# Reshaping a minibinder against the phosphatase SixA

The binder covers a surface of helix residues and neighbouring loops on phosphohistidine phosphatase SixA from Halomonadaceae. This patch mixes small nonpolar side chains, charged groups and exposed backbone.

Target sequence: MKIYVMRHGEAASGTPDAHRPLDITGQQEVARIADWFVSVLGDRGHQLRVVASPYDRAQQSARIIGQALQVDDIMTLPIMTPDAPPATLIEWLTHNVDPREDDAPWLFVSHMPLVAELVGQLVDGSPNARLPMGTADVVELDAQVWAAGCATLVRHVTPANAAIA

Starting binder, 91 residues: QLEEARRELERLFREYESFDPEVSGQLNAIIDFLRRLAAALRRGDPSAPRAARQFEAAYEAFRRRAPGSRRREFQRIDGAYRRVAALVRRR

Structure prediction before any mutation:
């Protein structure tokens, strides 16, 4: 079973932090990732379950991906904020993402440092493991159970390499 | 007996963790799934098959990554795991 973990696109400055929108570079980065999702998911793109942090930049990133895949329903998950503990999201994945129920893919749109810690711990299993992620980067993970050290890193896709990934 | 087999596996995991602290998160996840499975089996809970699949998948992920340099320690763990798995399948 596959999940995708994404860092939101580049964001404009501003206050309050939670309302900082994507800038034009961030929109373009996410559009390239959206094209990658269209290519890799094909006819299954509409089955993608999209989950995003409540912050505007994550919601906007998720919407761009969703529009490209004809996915209108975006779940907001409050435990995906930048400084949230990765253990909380791992526990959520353990209980809510079940490979047995169906094989529909999931996308989680969040922030540094959380995305790096989540991916690092799911793949490596060490409490201090992390995989640094640039804006709009997507990590494709495969696992039979969503727990520390149980995932395989399939690919790390960036806006720069998305056309050939 | 499942409870005795569970305790032996957990003991071996703690011993292995003392040699390799890097795997502590992975071993803790396996232990948590095993405890949930044991509780579900005691209650006759319909979640027991799901907990068993999670336990087995988490152990298999650990087994794939076990370093060859600790073959003896791993063989003891794998033996204890197989005893637990056999007792679970009888339920």
């Amino acid at each position: 079973m596959k999940i995708y973990v994404m860092r939101h696109g580049e964001a404009a400055s501003g206050t309050p932090d939670a309302h900082r929108p994507l800038d034009i570079t961030g929109q373009q980065e996410v559009a390239r990732i959206a094209d990658w999702f269209v290519s890799v998911l094909g006819d299954r793109g509409h089955q993608l379950r999209v989950v995003a942090s409540p912050y505007d930049r994550a919601q906007q990133s998720a919407r761009i991906i969703g529009q490209a895949l004809q996915v209108d329903d975006i779940m907001t998950l409050p435990i995906m904020t930048p400084d949230a503990p990765p253990a909380t999201l791992i526990e959520w994945l353990t209980h809510n993402v079940d490979p047995r129920e169906d094989d529909a893919p999931w996308l989680f749109v969040s922030h540094m440092p959380l995305v790096a810690e989540l991916v690092g711990q799911l793949v490596d299993g060490s409490p201090n493991a992390r995989l640094p992620m640039g804006t709009a980067d997507v990590v494709e993970l495969d696992a039979q159970v969503w727990a520390a050290g149980c995932a395989t890193l399939v690919r790390h896709v960036t806006p720069a390499n998305a056309a050939i990934a | 007996q499942l409870e005795e087999a569970r305790r032996e596996l957990e003991r071996l995991f703690r011993e292995y963790e003392s040699f390799d602290p890097e795997v502590s998160g992975q071993l803790n996840a396996i232990i948590d799934f095993l405890r949930r499975l044991a509780a579900a089996l005691r209650r006759g809970d319909p979640s027991a098959p799901r907990a068993a699949r999670q336990f087995e998948a988490a152990y298999e992920a650990f087994r794939r990554r076990a370093p060859g340099s600790r073959r003896r320690e791993f063989q003891r763990i794998d033996g204890a795991y197989r005893r637990v798995a056999a007792l679970v399948r009888r339920r």

All structures and binding effects here are computed and would need confirming by experiment. Each trial mutates the running best, initially the starting binder. Mutated positions are the binder's, and the residues they touch are the target's.

## Trial 1

What follows from changing glutamate 3 to aspartate, serine 18 to leucine and glutamine 54 to tyrosine? Only Gln54, on helix 3, has steady contacts, hydrogen-bonding to the backbone of Thr94 and resting on Val145.

Predicted binding is much weaker. No reliable pose emerges, so the cause is unclear.

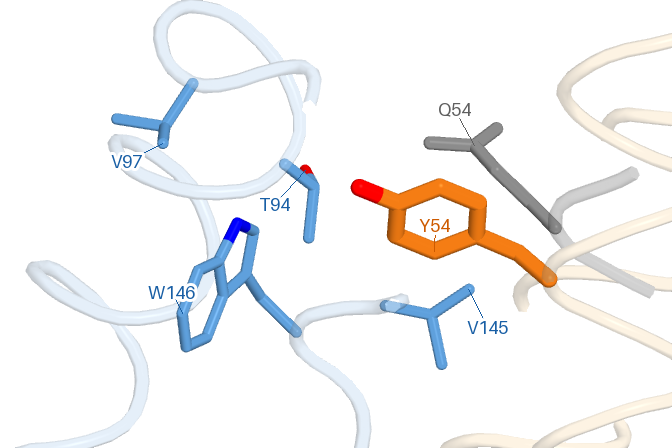
Glutamine 54 to tyrosine near target Thr94 and Val145, with the old side chain gray, the new one orange and target residues blue. Throughout, dashed lines are the polar contacts of just the one model drawn; the text goes by what most predictions agree on, which may be fewer bonds.

## Trial 2

What if glutamine 54 to tyrosine is paired with alanine 61 to proline? Ala61, further along helix 3, lies against Cys150.

The pair comes out far behind in the prediction, again without a trustworthy placement.

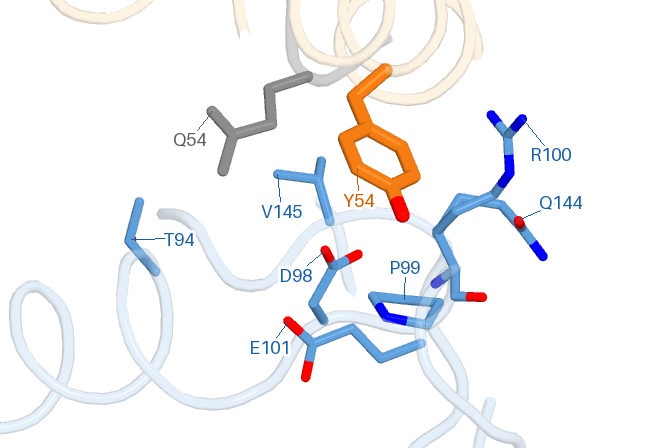
Glutamine 54 to tyrosine, overlaid on the earlier pose near target Thr94, Asp98 and Val145.

## Trial 3

How do glutamine 54 to tyrosine and alanine 61 to proline fare alongside alanine 51 to tyrosine? Ala51 has no steady partner.

Predicted binding is greatly improved, and all three enter the running best. Tyr54 lies against Thr94, Asp98 and Val145 and hydrogen-bonds to Asp98, plausibly combining a broad ring with a well-placed hydroxyl. Pro61 keeps the Cys150 contact, while binder Glu22 and Gln26 lose hydrogen bonds. Tyr51 is the only difference from trial 2, yet it merely grazes His95, so its contacts do not explain its effect.

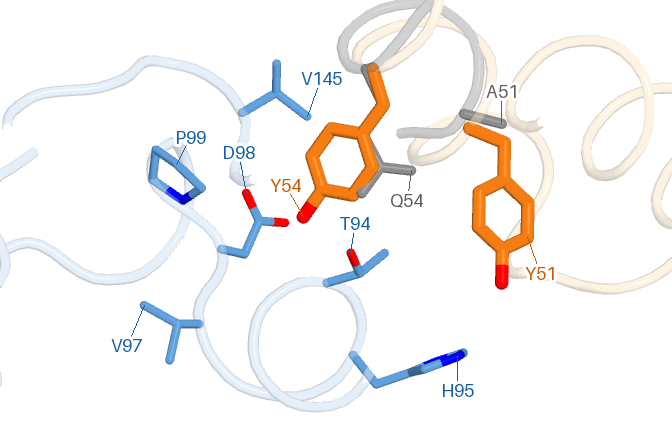
Glutamine 54 to tyrosine and alanine 51 to tyrosine near target Thr94, His95, Asp98 and Val145.

## Trial 4

What about glutamine 26 to methionine, leucine 27 to alanine and arginine 72 to glutamate? Gln26, on helix 2, rests on Gly149; the others lack steady contacts.

The set is predicted to destabilize the complex greatly. Met26 only brushes Ala148, and shrinking Leu27 may also weaken the binder's own packing.

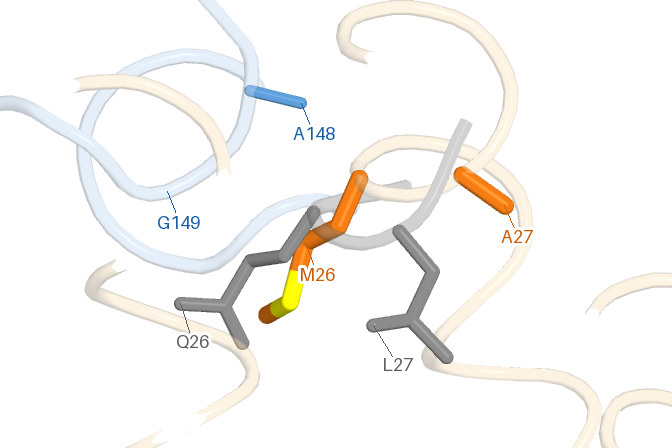
Glutamine 26 to methionine and leucine 27 to alanine near target Ala148 and Gly149.

## Trial 5

What happens with glutamine 26 to methionine, tyrosine 54 to glutamine and arginine 71 to serine? Gln26 touches Gly149, Tyr54 spans Thr94, Asp98 and Val145, and Arg71 has no steady partner.

Predicted binding is sharply reduced, with no dependable pose. Losing the tyrosine ring is one possible cause.

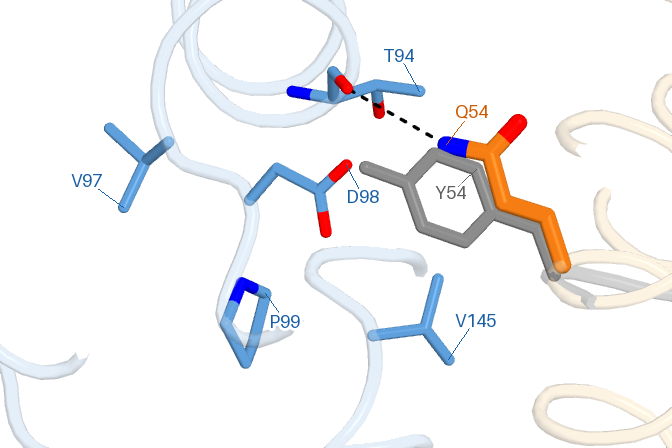
Tyrosine 54 to glutamine near target Thr94, Asp98 and Val145.

## Trial 6

How does the complex respond to phenylalanine 33 to methionine, arginine 36 to serine and tyrosine 54 to phenylalanine? Phe33 covers Thr94, Val145 and Ala147, Arg36 forms a salt bridge with Glu91, and Tyr54 hydrogen-bonds to Asp98.

This variant falls far behind in the prediction and cannot be placed reliably. A ring, a charge and a hydroxyl go together, and any could matter.

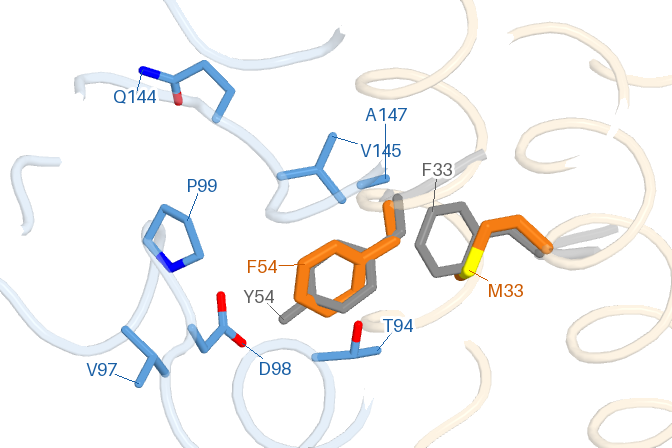
Tyrosine 54 to phenylalanine and phenylalanine 33 to methionine, overlaid on the earlier pose near target Thr94, Asp98, Val145 and Ala147.

## Trial 7

What comes of glutamine 26 to methionine, asparagine 28 to aspartate and arginine 70 to glycine? Only Gln26 has a steady contact, with Gly149.

Predicted binding is stronger, and all three are kept. Met26 lies over Ala148 and Gly149, where a flexible nonpolar chain seems suitable; the other two make no steady contact. Binder Glu22 and Arg36 regain hydrogen bonds to target Ser126 and His95, though binder Asp32 nears the like-charged target Glu91. Met26 also appeared in trials 4 and 5, so it cannot take sole credit.

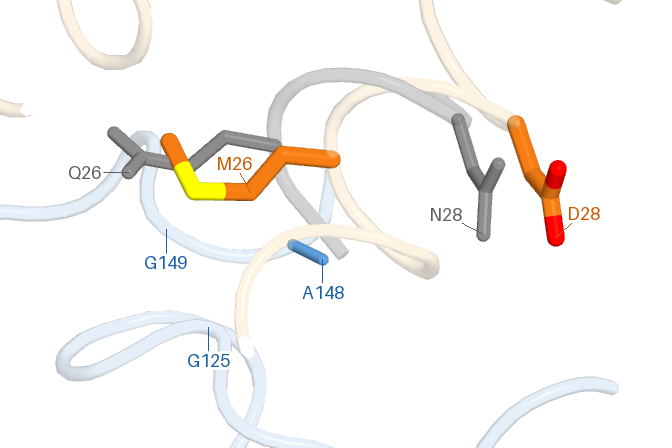
Glutamine 26 to methionine and asparagine 28 to aspartate near target Gly125, Ala148 and Gly149.

## Trial 8

What do methionine 26 to phenylalanine and arginine 65 to lysine do? Met26 covers Ala148 and Gly149, while Arg65 hydrogen-bonds to the backbone of Val123 and Asp124.

They are predicted to destabilize the complex markedly. Phe26 shifts to Gly125 and Ala148, Lys65 finds no steady partner, and binder Tyr54 loses its hydrogen bond. Lysine keeps the charge but may lack the reach and multiple donors of arginine.

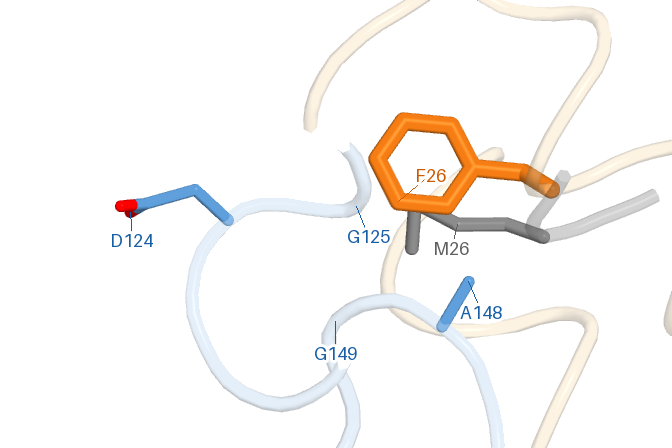
Methionine 26 to phenylalanine near target Gly125, Ala148 and Gly149.

## Trial 9

Where do glutamate 22 to arginine and phenylalanine 33 to leucine lead? Glu22, in a loop, hydrogen-bonds to Ser126, and Phe33 covers Thr94, Val145 and Ala147.

Predicted binding is reduced. Arg22 only skims Gly125, Ser126 and Pro127, and Leu33 scarcely reaches Thr94 and Val145. Leucine probably covers this patch less well than a flat ring.

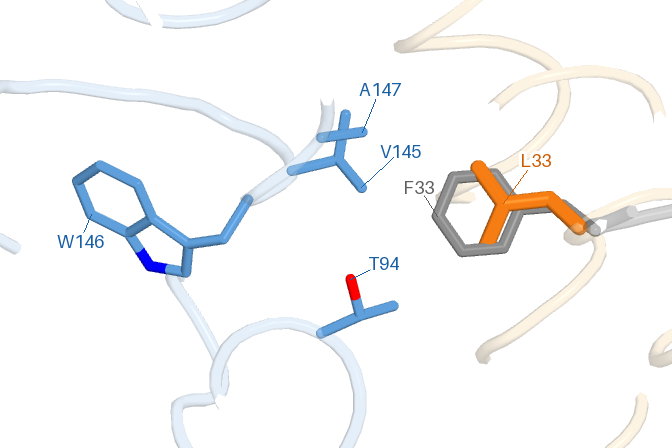
Phenylalanine 33 to leucine near target Thr94, Val145 and Ala147.

## Trial 10

What about tyrosine 51 to phenylalanine with proline 61 to tyrosine? Tyr51 grazes His95, and Pro61 sits on Cys150.

The pair comes out far behind in the prediction. Tyr61 hydrogen-bonds to the backbone of Gln144 and Cys150 and touches Val145, while Phe51 remains marginal. However, binder Glu22 loses target Ser126 and binder Met26 loses target Ala148, so the added bulk may displace neighbouring contacts.

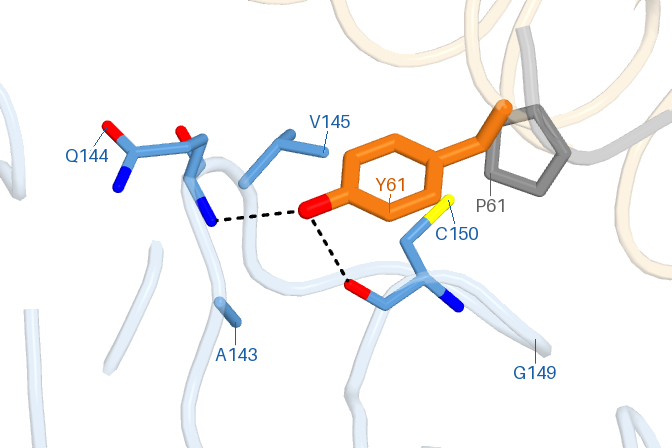
Proline 61 to tyrosine near target Gln144, Val145 and Cys150.

## Trial 11

How does glutamate 22 to arginine fare with phenylalanine 33 to methionine? These positions touch Ser126 and the patch around Val145, respectively.

Predicted binding is much weaker, and no credible pose appears. Only position 33 differs from trial 9, suggesting that methionine replaces the ring even less well than leucine.

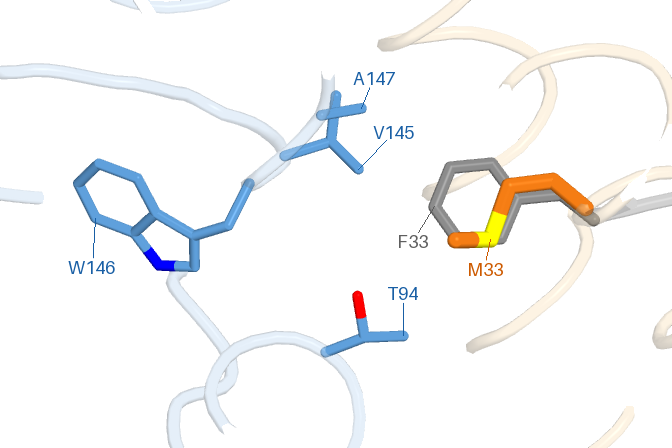
Phenylalanine 33 to methionine, overlaid on the earlier pose near target Thr94, Val145 and Ala147.

## Trial 12

What results from tyrosine 54 to glutamine and proline 67 to glycine? Tyr54 spans Thr94, Asp98 and Val145; Pro67 has no steady contact.

The prediction puts this variant far behind, with its placement uncertain. As in trial 5, removing the ring is a likely contributor.

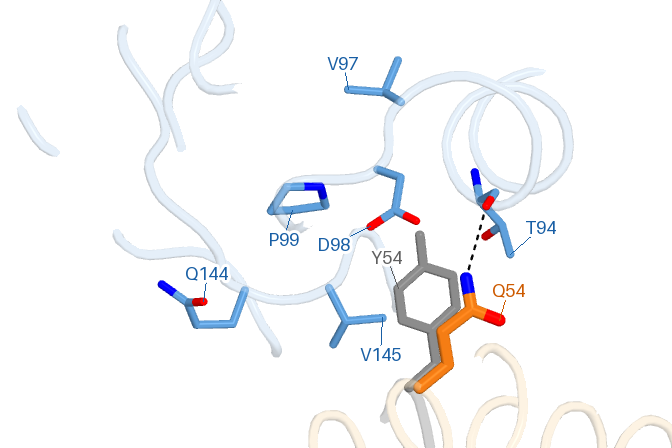
Tyrosine 54 to glutamine near target Thr94, Asp98 and Val145.

## Trial 13

What follows from phenylalanine 33 to tyrosine, arginine 36 to isoleucine and arginine 65 to glutamate? Phe33 covers the Val145 patch, Arg36 engages Glu91 and His95, and Arg65 holds the backbone of Val123 and Asp124.

Predicted binding is greatly reduced. The binder moves to another pose, with Tyr33 against Ile64 and Gln67, Ile36 against Gln27, Ala31 and Ile64, and Glu65 unpartnered. Without these arginines, it may be poorly matched to the original site's acidic groups.

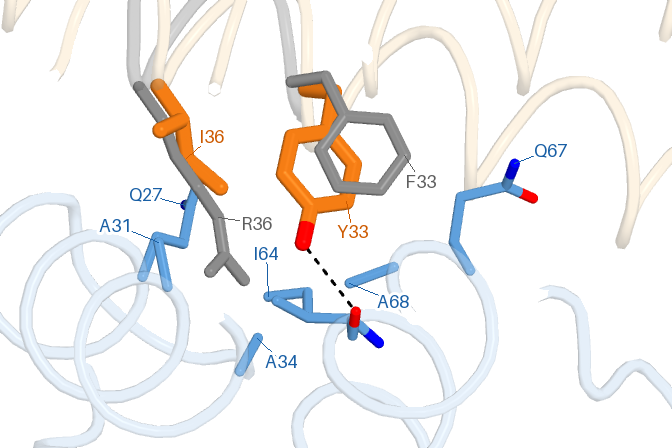
Phenylalanine 33 to tyrosine and arginine 36 to isoleucine, with the old binder overlaid on the new pose near target Gln27, Ile64 and Gln67.

## Trial 14

What about glutamate 22 to serine, alanine 57 to glutamate and alanine 58 to glycine? Glu22 bonds to Ser126, Ala57 rests on Val145, and Ala58 brushes Val145 and Cys150.

These are predicted to destabilize the complex severely, leaving no reliable pose. Glutamate may crowd the nonpolar Val145, and glycine may loosen helix 3.

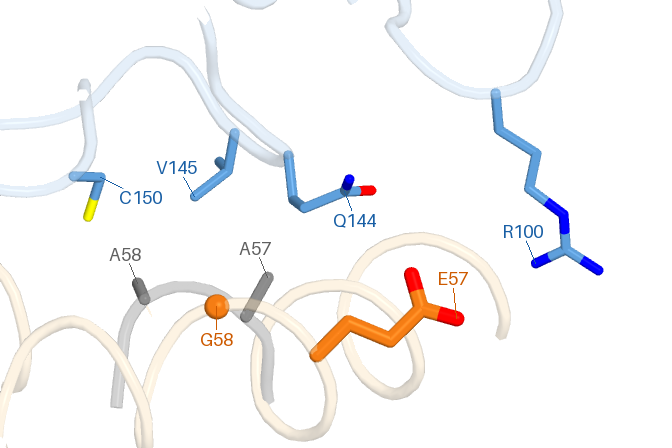
Alanine 57 to glutamate and alanine 58 to glycine, overlaid on the earlier pose near target Val145 and Cys150.

## Trial 15

How do arginine 36 to tyrosine, alanine 57 to asparagine and arginine 65 to asparagine fare? The arginines engage Glu91, His95 and the backbone around Asp124, while Ala57 touches Val145.

Predicted binding is far weaker, without a convincing placement. Lost polar anchors or crowding at position 57 could be responsible.

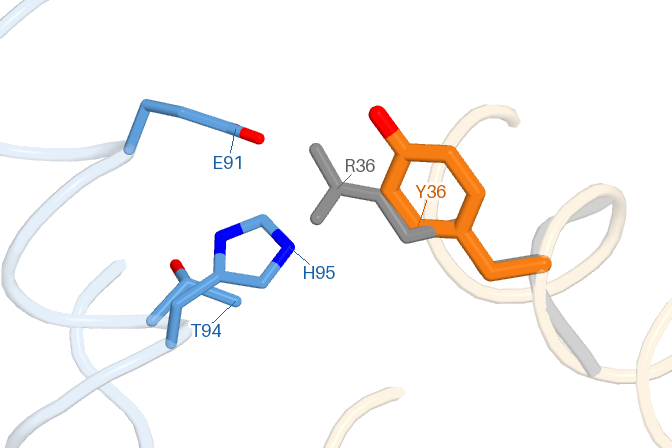
Arginine 36 to tyrosine, overlaid on the earlier pose near target Glu91, Thr94 and His95.

## Trial 16

What happens with leucine 34 to valine and tyrosine 54 to phenylalanine? Leu34 has no steady partner, whereas Tyr54 adds a hydrogen bond with Asp98 to its ring contacts.

The pair comes out far behind in the prediction. Phe54 keeps the ring contacts but cannot form that bond, and binder Glu22 loses target Ser126. The hydroxyl probably matters, although Val34 could also disturb the binder's fold.

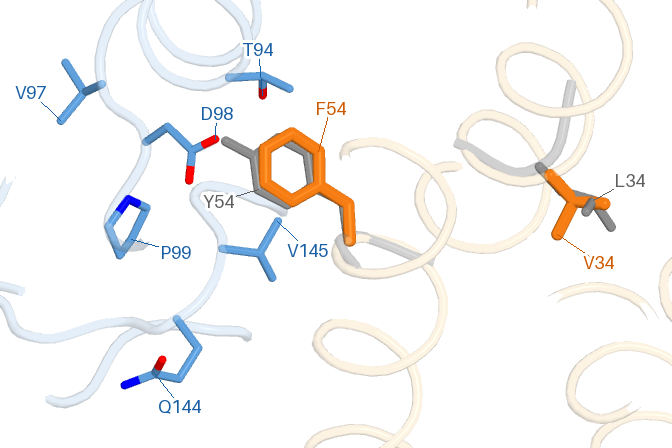
Tyrosine 54 to phenylalanine and leucine 34 to valine near target Thr94, Asp98 and Val145.

## Trial 17

What do glutamate 22 to serine and proline 67 to glycine do together? Glu22 hydrogen-bonds to Ser126, and Pro67 lacks steady contacts.

They are predicted to stabilize the complex, and both join the running best. Ser22 bonds to Ser126 through its backbone and Gly67 stays unpartnered, while binder Met26 loses target Ala148 and binder Arg36 loses its bond to target His95. Shedding a negative charge near target Asp124 may help, but the contacts offer no clear explanation. The same mutations accompanied large losses in trials 12 and 14, which points toward their companions there.

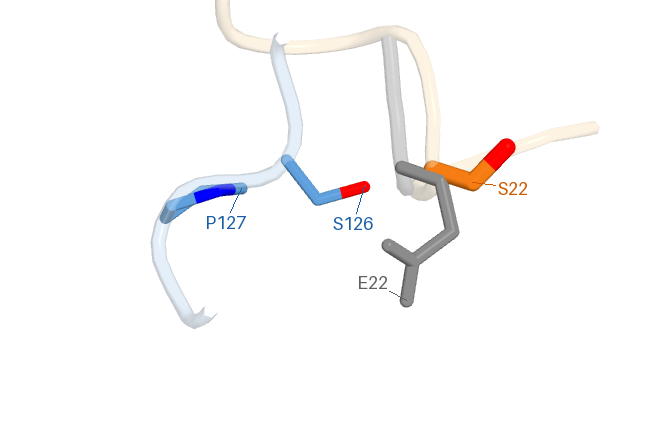
Glutamate 22 to serine near target Ser126 and Pro127.

## Trial 18

What comes of arginine 72 to glutamate and arginine 76 to glutamate? Both sit on helix 4 without steady target contacts.

Predicted binding is essentially unchanged, and the running best stands. Neither glutamate engages the target, which probably explains why reversing the charges matters little.

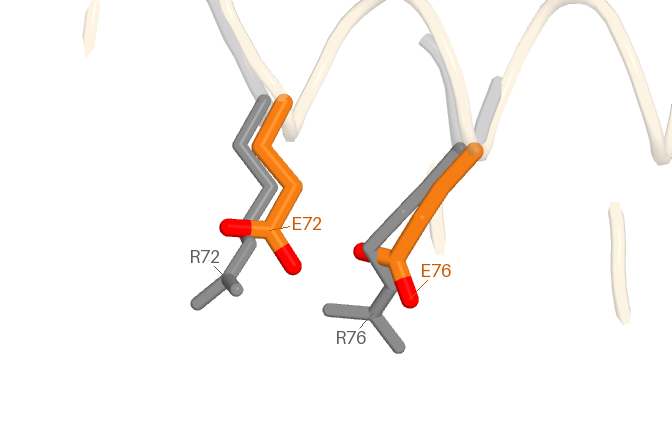
Arginine 72 to glutamate and arginine 76 to glutamate, with no target residue close enough to draw.

## What this target wants

The overall best carries the mutations of trials 3, 7 and 17. It comes out far ahead of the start in the prediction, with a confidently modelled interface.

Final binder: QLEEARRELERLFREYESFDPSVSGMLDAIIDFLRRLAAALRRGDPSAPRYARYFEAAYEPFRRRAGGSGRREFQRIDGAYRRVAALVRRR

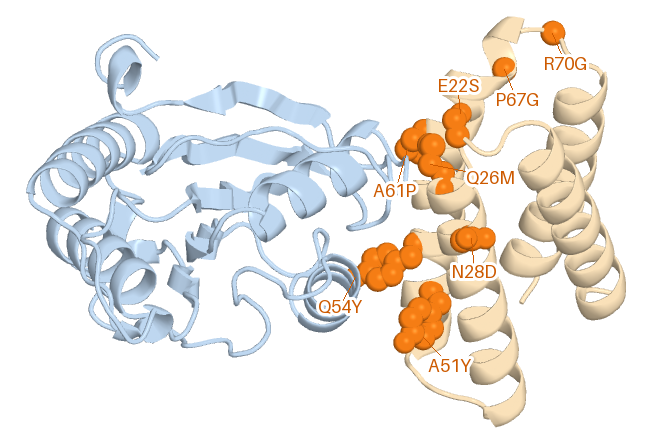
The final complex, with the target pale blue, the binder pale orange and side chains that differ from the start as orange spheres.

The predictions favor two binder rings around target Thr94 and Val145: Phe33, which also covers Ala147, and Tyr54, whose hydroxyl can bond to Asp98. Compact Ala57 and Pro61 fit against the target's Val145 and Cys150. Tyr51 is favored too, despite its slight contact.

Around this core, they favor binder Arg36 opposite target Glu91 and binder Arg65 against the backbone of target Asp124. The untested binder Arg53 pairs with target Asp98. At the edge, the binder's flexible Met26 lies on target Gly149, and its small Ser22 meets target Ser126.

The predictions disfavor variants that replace either core ring, drop the hydroxyl at 54, enlarge 57 or 61, or exchange Arg36 or Arg65. Because mutations came in groups, most of these preferences remain inferences about combinations.